The surface that the binder covers is built from several β-strands and a short loop running through methionine, arginine, glycine, asparagine and alanine. The strands mix hydrophobic side chains with polar and charged ones. This surface belongs to the target, a secretion system C-terminal sorting domain-containing protein from Dyadobacter sp. 50-39, of which the sequence here may be a single domain.

Target sequence: MAVVGIEEQETAAPATDLFVSPNPNSGQFEVSFYLNKGEAAVLSVLDMRGNAHFRQTLSGEGIHRQKISLSNIPSGTYLVQIKRESGSTSTRTIILK

The binder is a nanobody (VHH) of 121 residues, which starts as: QVQLVESGGGLVQAGDSLRLSCAASGLTLSDYLMGWFRQAPGREREFVASIFGAVGLSYGTDSVKGRFAISRDNAKNTMYLQMNSLKPEDTAVYYCAAKELDPYRDLPWYWGQGTQVTVSS

Predicted structure:
């Protein structure tokens, strides 16, 4: 049986795209983003006073889906940020209930 | 050469309103966490409100919620603090501040020179 394959093409990397779900959430959410070949990044969650409540360094080409669990932090609005080694930064807001 | 220039302070009576402005240069306001702080005589500088300019998301402390509103105009690179129902305890030097968010380091705030707000009873 020959596989009539779809020619797989790497999707053009949306280097600035950053997705967070669910939003609002109770401190458990998933962050999705893409890293280019050879790229490393830092994922962080910051409050509106600029304090970080989560940081993680990530590497490896492709789509990353990172599950985040925050406990014992106040409800409110937070910033989710990916800063890539290239210097580019993507930011999304989340609401913790 | 980041510069933050506050204006709009003054002497007012309790119950009055003021609007403070912070004109920024040397940075693009939408890329920064922008904030207002205040310092009363003999007290530490305290956080009042912030806005992340790219998405327009704002936050204010409980002592000013319902009375103060932070906003921005990205085209003018300017942040505002609308202060309503002012009380004598709001008397302070108000500072505009900007913070570059960096996941590797806790970078310091850039500060303006401050503008005096005095609320008499």
């Amino acid at each position: 049986m020959a596989v009539v394959g779809i020619e797989e093409q790497e999707t053009a990397a949306p280097a600035t795209d950053l997705f967070v779900s669910p939003n609002p959430n109770s401190g458990q959410f998933e962050v999705s983003f893409y890293l280019n070949k050879g790229e490393a990044a830092v994922l962080s969650v910051l409050d509106m006073r600029g304090n970080a409540h989560f940081r993680q360094t990530l590497s490896g080409e492709g789509i990353h889906r990172q599950k985040i669990s925050l406990s014992n932090i106040p409800s409110g609005t937070y910033l989710v940020q990916i800063k890539r080694e290239s210097g580019s930064t993507s930011t999304r807001t989340i609401i913790l209930k | 050469q980041v510069q933050l220039v506050e204006s709009g302070g003054g002497l007012v009576q309790a119950g009055d309103s003021l609007r403070l402005s912070c004109a920024a240069s040397g940075l693009t306001l939408s890329d920064y966490l922008m904030g207002w702080f205040r310092q009363a005589p003999g007290r530490e500088r305290e956080f009042v409100a912030s806005i992340f300019g790219a998405v327009g998301l704002s936050y204010g402390t409980d002592s000013v919620k319902g009375r103060f509103a932070i906003s921005r105009d990205n085209a003018k690179n300017t942040m505002y603090l609308q202060m309503n129902s002012l009380k004598p305890e709001d008397t302070a030097v108000y500072y505009c501040a900007a913070k570059e968010l960096d996941p590797y380091r806790d970078l310091p705030w850039y500060w303006g020179q401050g503008t005096q707000v005095t609320v008499s009873s």

All structures and binding outcomes are computational predictions, and none comes from an assay. Residues are numbered sequentially along each chain rather than by an antibody scheme, and CDR1 to CDR3 are the nanobody's complementarity-determining regions. At each step, a script makes substitutions in the incumbent, the best design so far, and the variant is compared with it.

## Step 1: Leu57Phe

Leu57Phe, in the binder's CDR2, leaves predicted affinity about the same. The starting design cannot be placed reliably on the target, so the leucine has no contacts to compare. The phenylalanine rests against target Thr93, but this brings no clear advantage, and the starting design remains the incumbent.

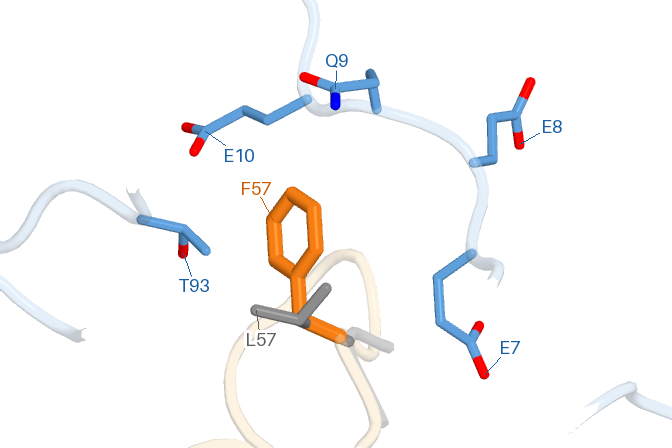
Leu57Phe, with the old binder overlaid on the new pose, the old side chain in gray, the new one in orange, and target Glu7 to Glu10 and Thr93 in blue. Here and below, any dashes link polar atoms that lie close in one sampled model; the description keeps to bonds found in a majority of the models.

## Step 2: Pro103Glu

In CDR3, Pro103Glu ranks worse and is discarded. Neither design has a dependable binding pose, so contacts cannot explain the result. Proline restricts the backbone, and a flexible, charged glutamate may leave the loop less well organized.

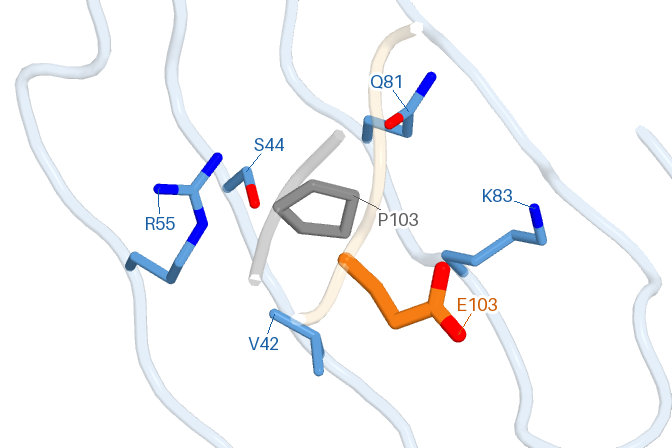
Pro103Glu with target Val42, Ser44, Arg55, Gln81 and Lys83.

## Step 3: Phe52Leu

The CDR2 substitution Phe52Leu is predicted to be harmless, without improving on the incumbent. The placement of the binder is uncertain with either residue, so this tie says little about what the aromatic ring would contribute to a well-defined interface.

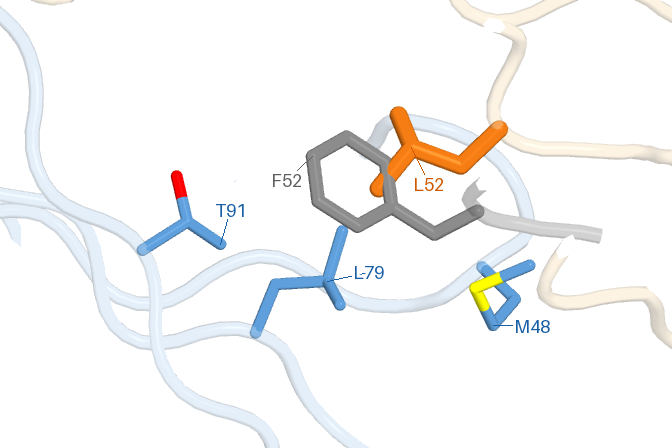
Phe52Leu with target Met48, Leu79 and Thr91.

## Step 4: Ile51Phe

With Ile51Phe, also in CDR2, predicted affinity is higher, and the variant becomes the incumbent. The binder now takes up a definable pose, although Phe51 itself only grazes target Met48. So light a contact hardly explains the gain. The larger side chain may instead influence how CDR2 presents its neighbouring residues.

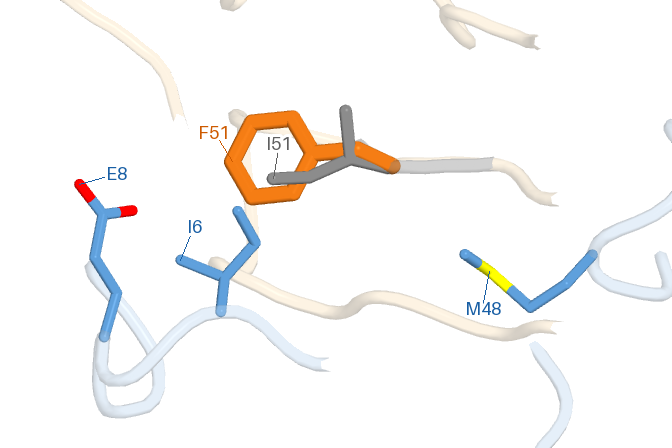
Ile51Phe with target Ile6, Glu8 and Met48, the old binder overlaid on the new pose.

## Step 5: Ser58Trp

Ser58Trp in CDR2 is a predicted loss. The incumbent's serine lies at the edge of target Met48, whereas the tryptophan variant has no reliable placement. A bulky indole may be hard to accommodate here, and the serine stays.

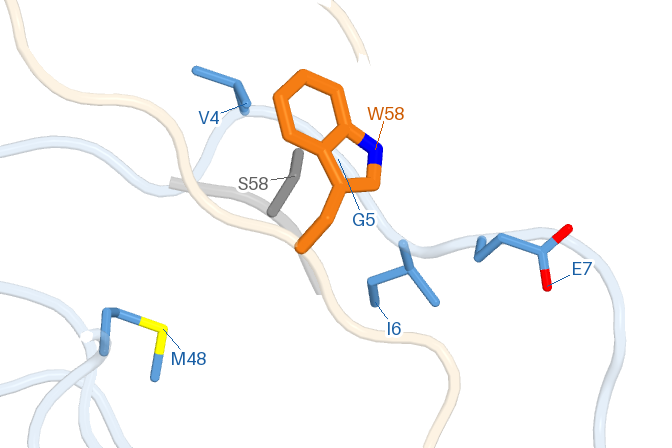
Ser58Trp with target Val4 to Glu7 and Met48.

## Step 6: Pro103Arg

Pro103Arg is predicted to be harmful and is not kept. In the incumbent, this CDR3 proline lies against target Val42, Gln81 and Lys83, and its backbone forms a hydrogen bond with target Arg55. With arginine, the pose becomes uncertain. Repulsion from the target's basic residues is conceivable, but glutamate also ranks worse in step 2, so the simpler inference is that proline's compact, rigid ring matters.

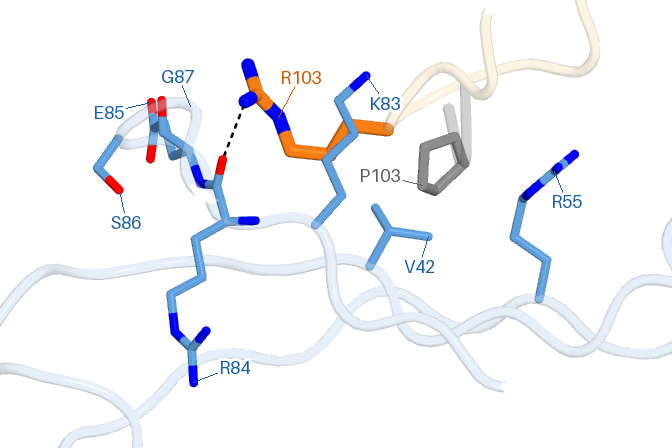
Pro103Arg with target Val42, Arg55 and Lys83 to Gly87.

## Step 7: Phe52Leu and Gly53Arg

Made together in CDR2, Phe52Leu and Gly53Arg lower predicted affinity, and both are dropped. Binder Phe52 had covered target Leu79 and Thr91, while Gly53 had no persistent partner. The variant cannot be positioned with confidence. Losing the ring's nonpolar contacts is a plausible cause, but its effect cannot be separated from that of the added arginine.

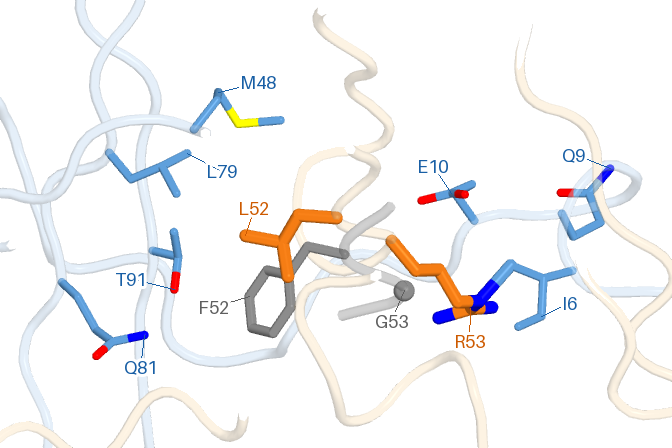
Phe52Leu and Gly53Arg with target residues including Met48, Leu79, Gln81 and Thr91.

## Step 8: Ser58Met

Ser58Met ranks worse than the incumbent. Methionine makes fuller contact with target Met48 than serine does, but the pose shifts, parting binder Val55 from target Thr91 and binder Leu57 from target Met48. The new local contact appears to come at the expense of packing elsewhere in CDR2.

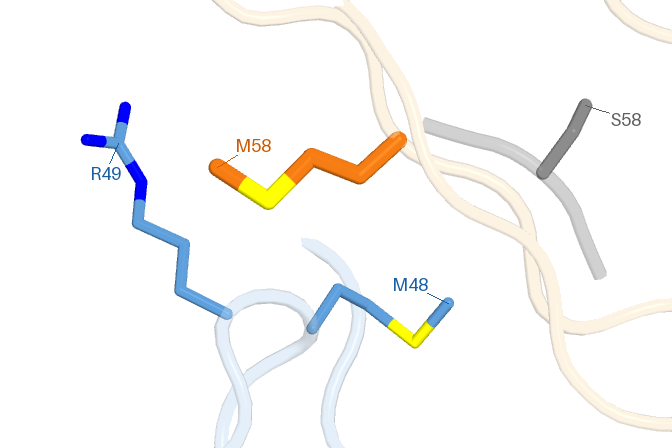
Ser58Met with target Met48 and Arg49, the old binder overlaid on the new pose.

## Step 9: Ser58Thr

Predicted affinity is lower with Ser58Thr, so serine is retained. Both residues only brush target Met48, and the contacts offer no explanation. Threonine keeps the hydroxyl but adds a methyl group close to the backbone, which suggests that even a little extra bulk is unwelcome.

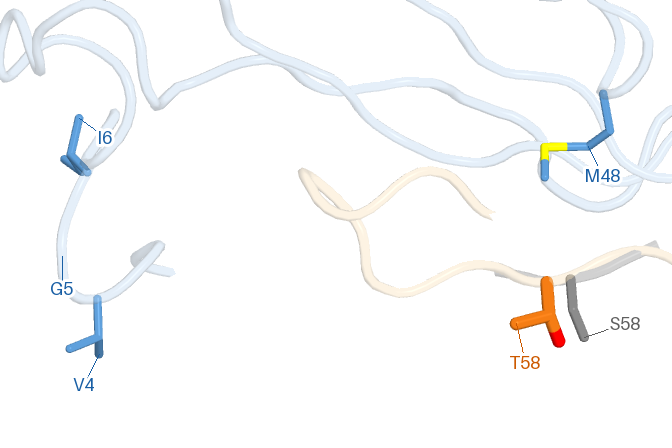
Ser58Thr with target Val4, Gly5, Ile6 and Met48.

## Step 10: Ser58Phe

Ser58Phe is predicted to be damaging and is set aside. The ring presses against target Met48, which serine scarcely reaches, and the binder shifts on the target. Tryptophan, methionine, threonine and phenylalanine are all larger than serine and all rank worse, so small size seems more valuable here than added hydrophobic contact.

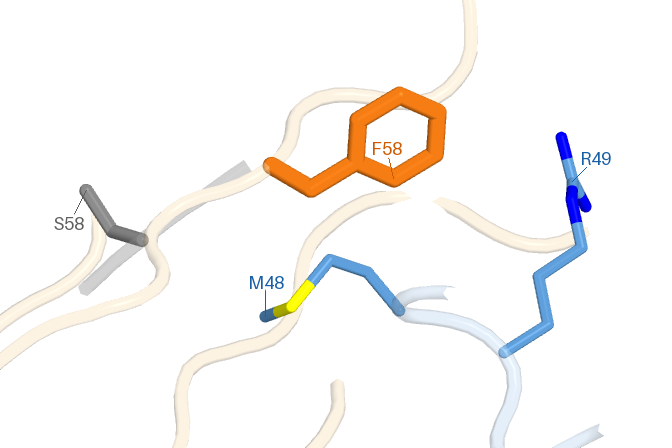
Ser58Phe with target Met48 and Arg49, the old binder overlaid on the new pose.

## Step 11: Gly53Glu and Arg105Tyr

The pairing of Gly53Glu in CDR2 with Arg105Tyr in CDR3 ranks about level with the incumbent, which stays. Position 53 has no lasting target contact before or after, and tyrosine at 105 skims target Arg55 much as arginine does. Binder Tyr59 gains a hydrogen bond to target Arg49 without a net predicted benefit. Both positions may be permissive, although opposing effects could also cancel.

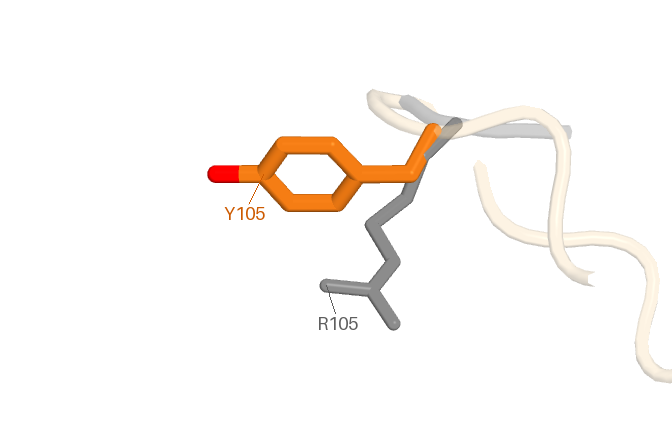
Arg105Tyr, with no target residue near enough to be drawn.

## Step 12: Leu57Ser

Leu57Ser is predicted to be tolerated, but offers no gain and is not adopted. Leucine lies against target Met48 and Thr77, whereas serine keeps the Met48 contact and forms a hydrogen bond with target Thr93. Elsewhere, binder Asp102 gains a salt bridge with target Lys83, and binder Val55 loses its contact with Thr93. The polar gains may offset the lost packing. Together with step 1, this suggests that position 57 accepts quite different side chains.

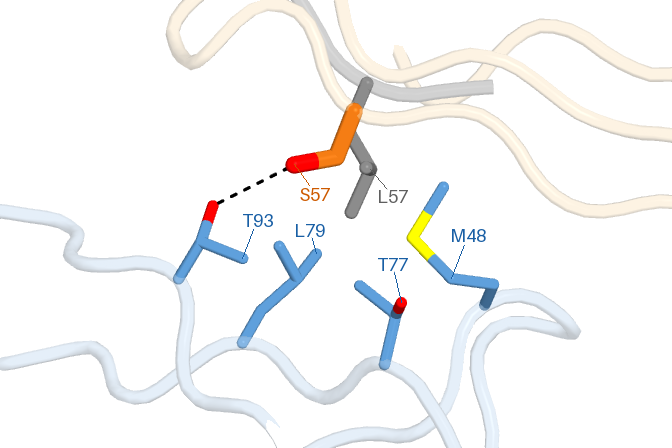
Leu57Ser with target Met48, Thr77, Leu79 and Thr93.

## Step 13: Ser50Trp

Ser50Trp, in CDR2, brings a large predicted loss and is rejected. The serine forms a hydrogen bond with the backbone of target Met48, and with tryptophan no trustworthy pose remains. A short side chain can reach the target's main chain only where the proteins approach closely, which probably leaves little room for an indole.

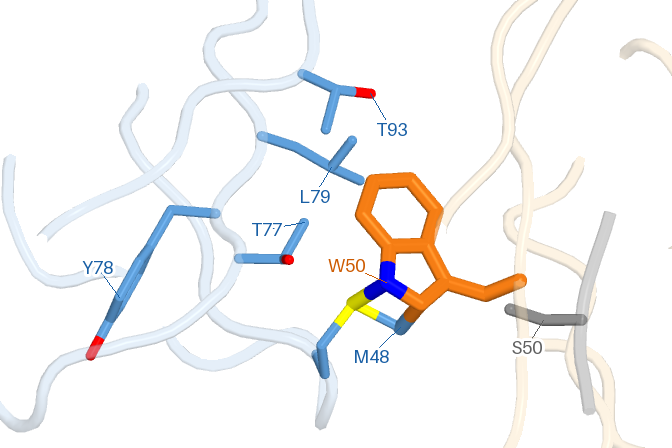
Ser50Trp with target Met48, Thr77, Tyr78, Leu79 and Thr93.

## Step 14: Ser50Asn

Ser50Asn ranks far worse, and the incumbent stands. In place of a pose with serine bonded to the backbone of target Met48, there is again no dependable arrangement. Asparagine can also form hydrogen bonds, so polarity alone appears insufficient. The site seems to need the short reach and geometry of the serine hydroxyl.

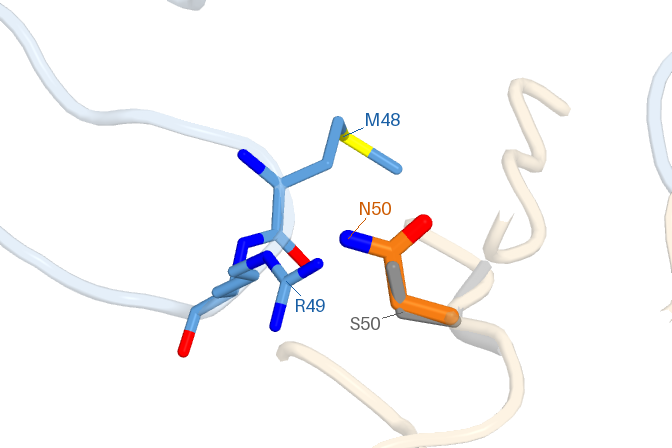
Ser50Asn with target Met48 and Arg49, the variant overlaid on the earlier design's pose.

## Step 15: Phe52Ile

Predicted affinity is far lower with Phe52Ile, so phenylalanine stays. Its ring sits on target Leu79 and Thr91, while the isoleucine variant cannot be placed reliably. A smaller, β-branched side chain may fail to cover this patch as a flat ring does. The tie with leucine in step 3 is compatible with this reading, since that background had no well-defined pose to lose.

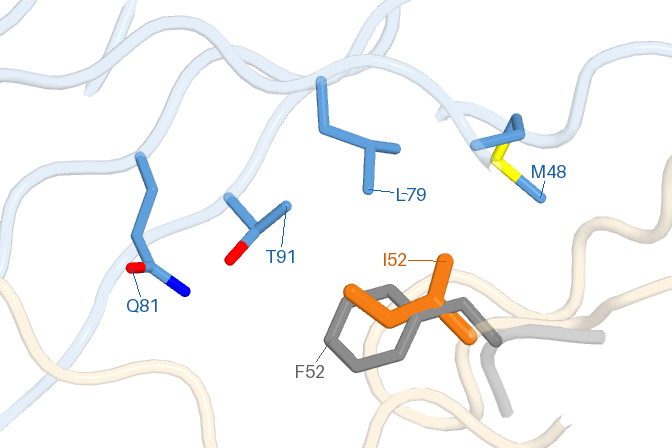
Phe52Ile with target Met48, Leu79, Gln81 and Thr91.

## Step 16: Tyr104Leu

In CDR3, Tyr104Leu is predicted to be harmless, and the incumbent is unchanged. Leucine meets target Val42 just as tyrosine does. This contact seems to call for nonpolar surface, with no particular need for an aromatic ring or a hydroxyl.

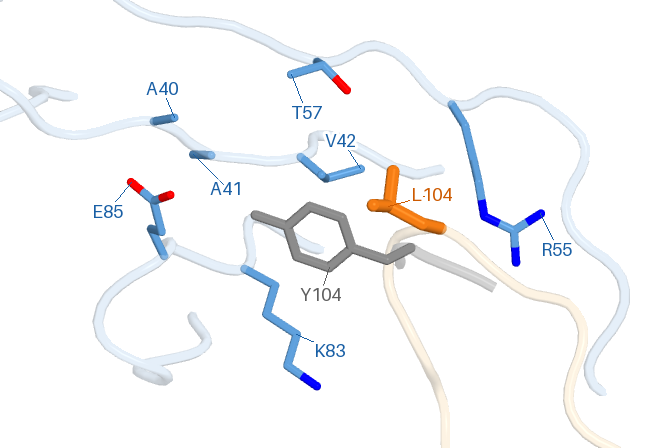
Tyr104Leu with target residues including Val42, Arg55, Thr57 and Lys83.

## Step 17: Leu33Val

Leu33Val, in CDR1, is predicted to be advantageous and joins Ile51Phe in the incumbent. Leucine bears directly on target Met48, while the shorter valine only lightly touches Met48, Arg49 and Gly50, and the pose shifts. Binder Phe52 now reaches target Gly50, and binder Leu57 exchanges target Thr77 for Leu79. Binder Lys99 trades its contact with Gly50 for a hydrogen bond to the backbone of Arg49, and binder Val55 leaves target Thr93. Trimming the side chain plausibly lets the target loop settle more favourably among the CDRs.

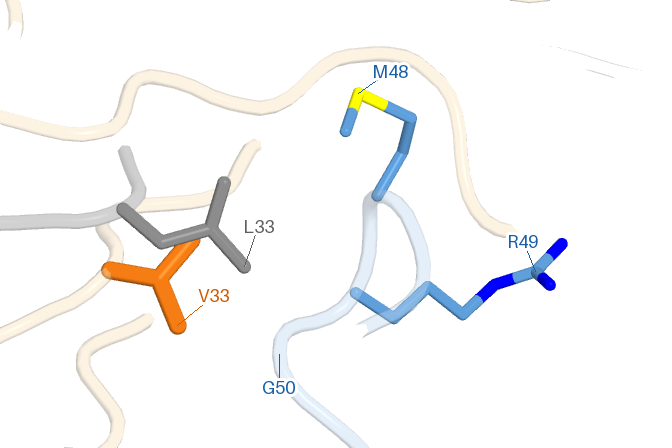
Leu33Val with target Met48, Arg49 and Gly50.

## Step 18: Gly53Val and Glu100Lys

Gly53Val in CDR2 and Glu100Lys in CDR3 together give a predicted gain, and both are carried forward. Neither position holds a consistent contact with the target before or after, so the contacts do not account for it. Valine could stiffen CDR2, and the charge reversal could alter CDR3's interactions within the binder, but neither substitution can be credited alone.

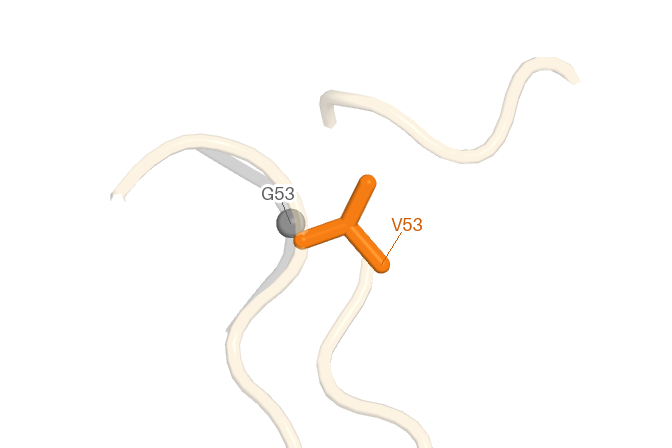
Gly53Val, with no target residue near enough to be drawn.

## Step 19: Lys99Arg

Lys99Arg in CDR3 makes little difference to predicted affinity, and lysine is kept. Both residues form hydrogen bonds with target Asn51 and the backbone of target Arg49, although in the variant binder Leu101 loses touch with target Gly50. Either long, basic hydrogen-bond donor appears able to fill the role.

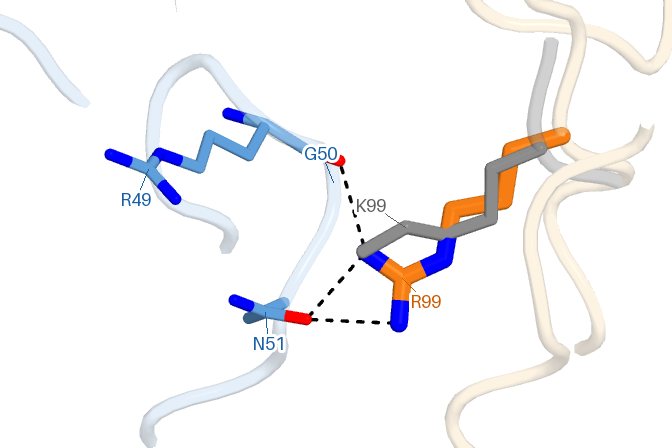
Lys99Arg with target Arg49, Gly50 and Asn51.

## The resulting design

The best design overall is the incumbent from step 18, carrying Leu33Val, Ile51Phe, Gly53Val and Glu100Lys. It ranks far better than the starting design, and its interface is predicted with moderate confidence.

Final sequence: QVQLVESGGGLVQAGDSLRLSCAASGLTLSDYVMGWFRQAPGREREFVASFFVAVGLSYGTDSVKGRFAISRDNAKNTMYLQMNSLKPEDTAVYYCAAKKLDPYRDLPWYWGQGTQVTVSS

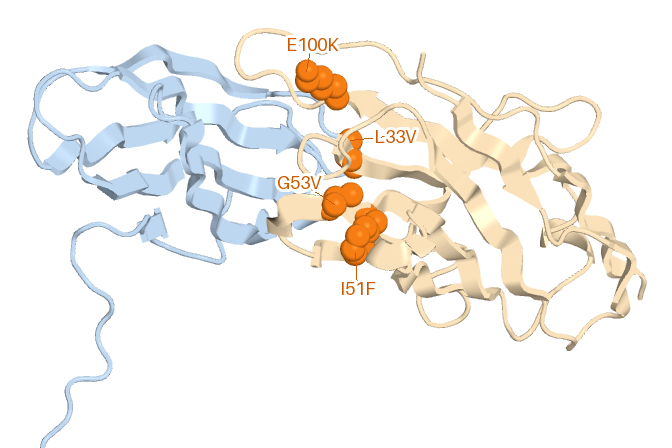
The whole final complex, with the target in pale blue, the binder in pale orange and the side chains that differ from the start as orange spheres.

The predictions favour a binder that surrounds the target loop from Met48 to Ala52, covering its side chains and forming hydrogen bonds with its backbone. Binder Phe52, Leu57 and Tyr59 gather around target Met48, with Phe52 and Leu57 extending to target Leu79, while framework Phe47 and CDR3 Trp109 lie against target Arg49. Binder Ser50, Lys99 and Asp106 bond to the loop's backbone. On the strands, binder Val55 meets target Thr91, binder Pro103 and Tyr104 cover target Val42, and target Arg55 is held by a salt bridge from binder Asp106 and by the backbones of Pro103 and Arg105. Several of these residues are never substituted, so their importance rests on the modelled structure alone.

The clearest predicted preferences in the binder are for a short hydroxyl side chain at 50, an aromatic ring at 52, a small serine at 58 and a rigid proline at 103. Valine is favoured over leucine at 33, as are phenylalanine at 51 and the pair Val53 and Lys100, although all four make little or no direct contact. There is more freedom at 57, at 99, where lysine or arginine serves, and at 104, where tyrosine or leucine does. The predictions argue against enlarging Ser50, exchanging Phe52 for isoleucine, putting a charged residue in place of Pro103, or adding bulk at 58 to reach further onto target Met48.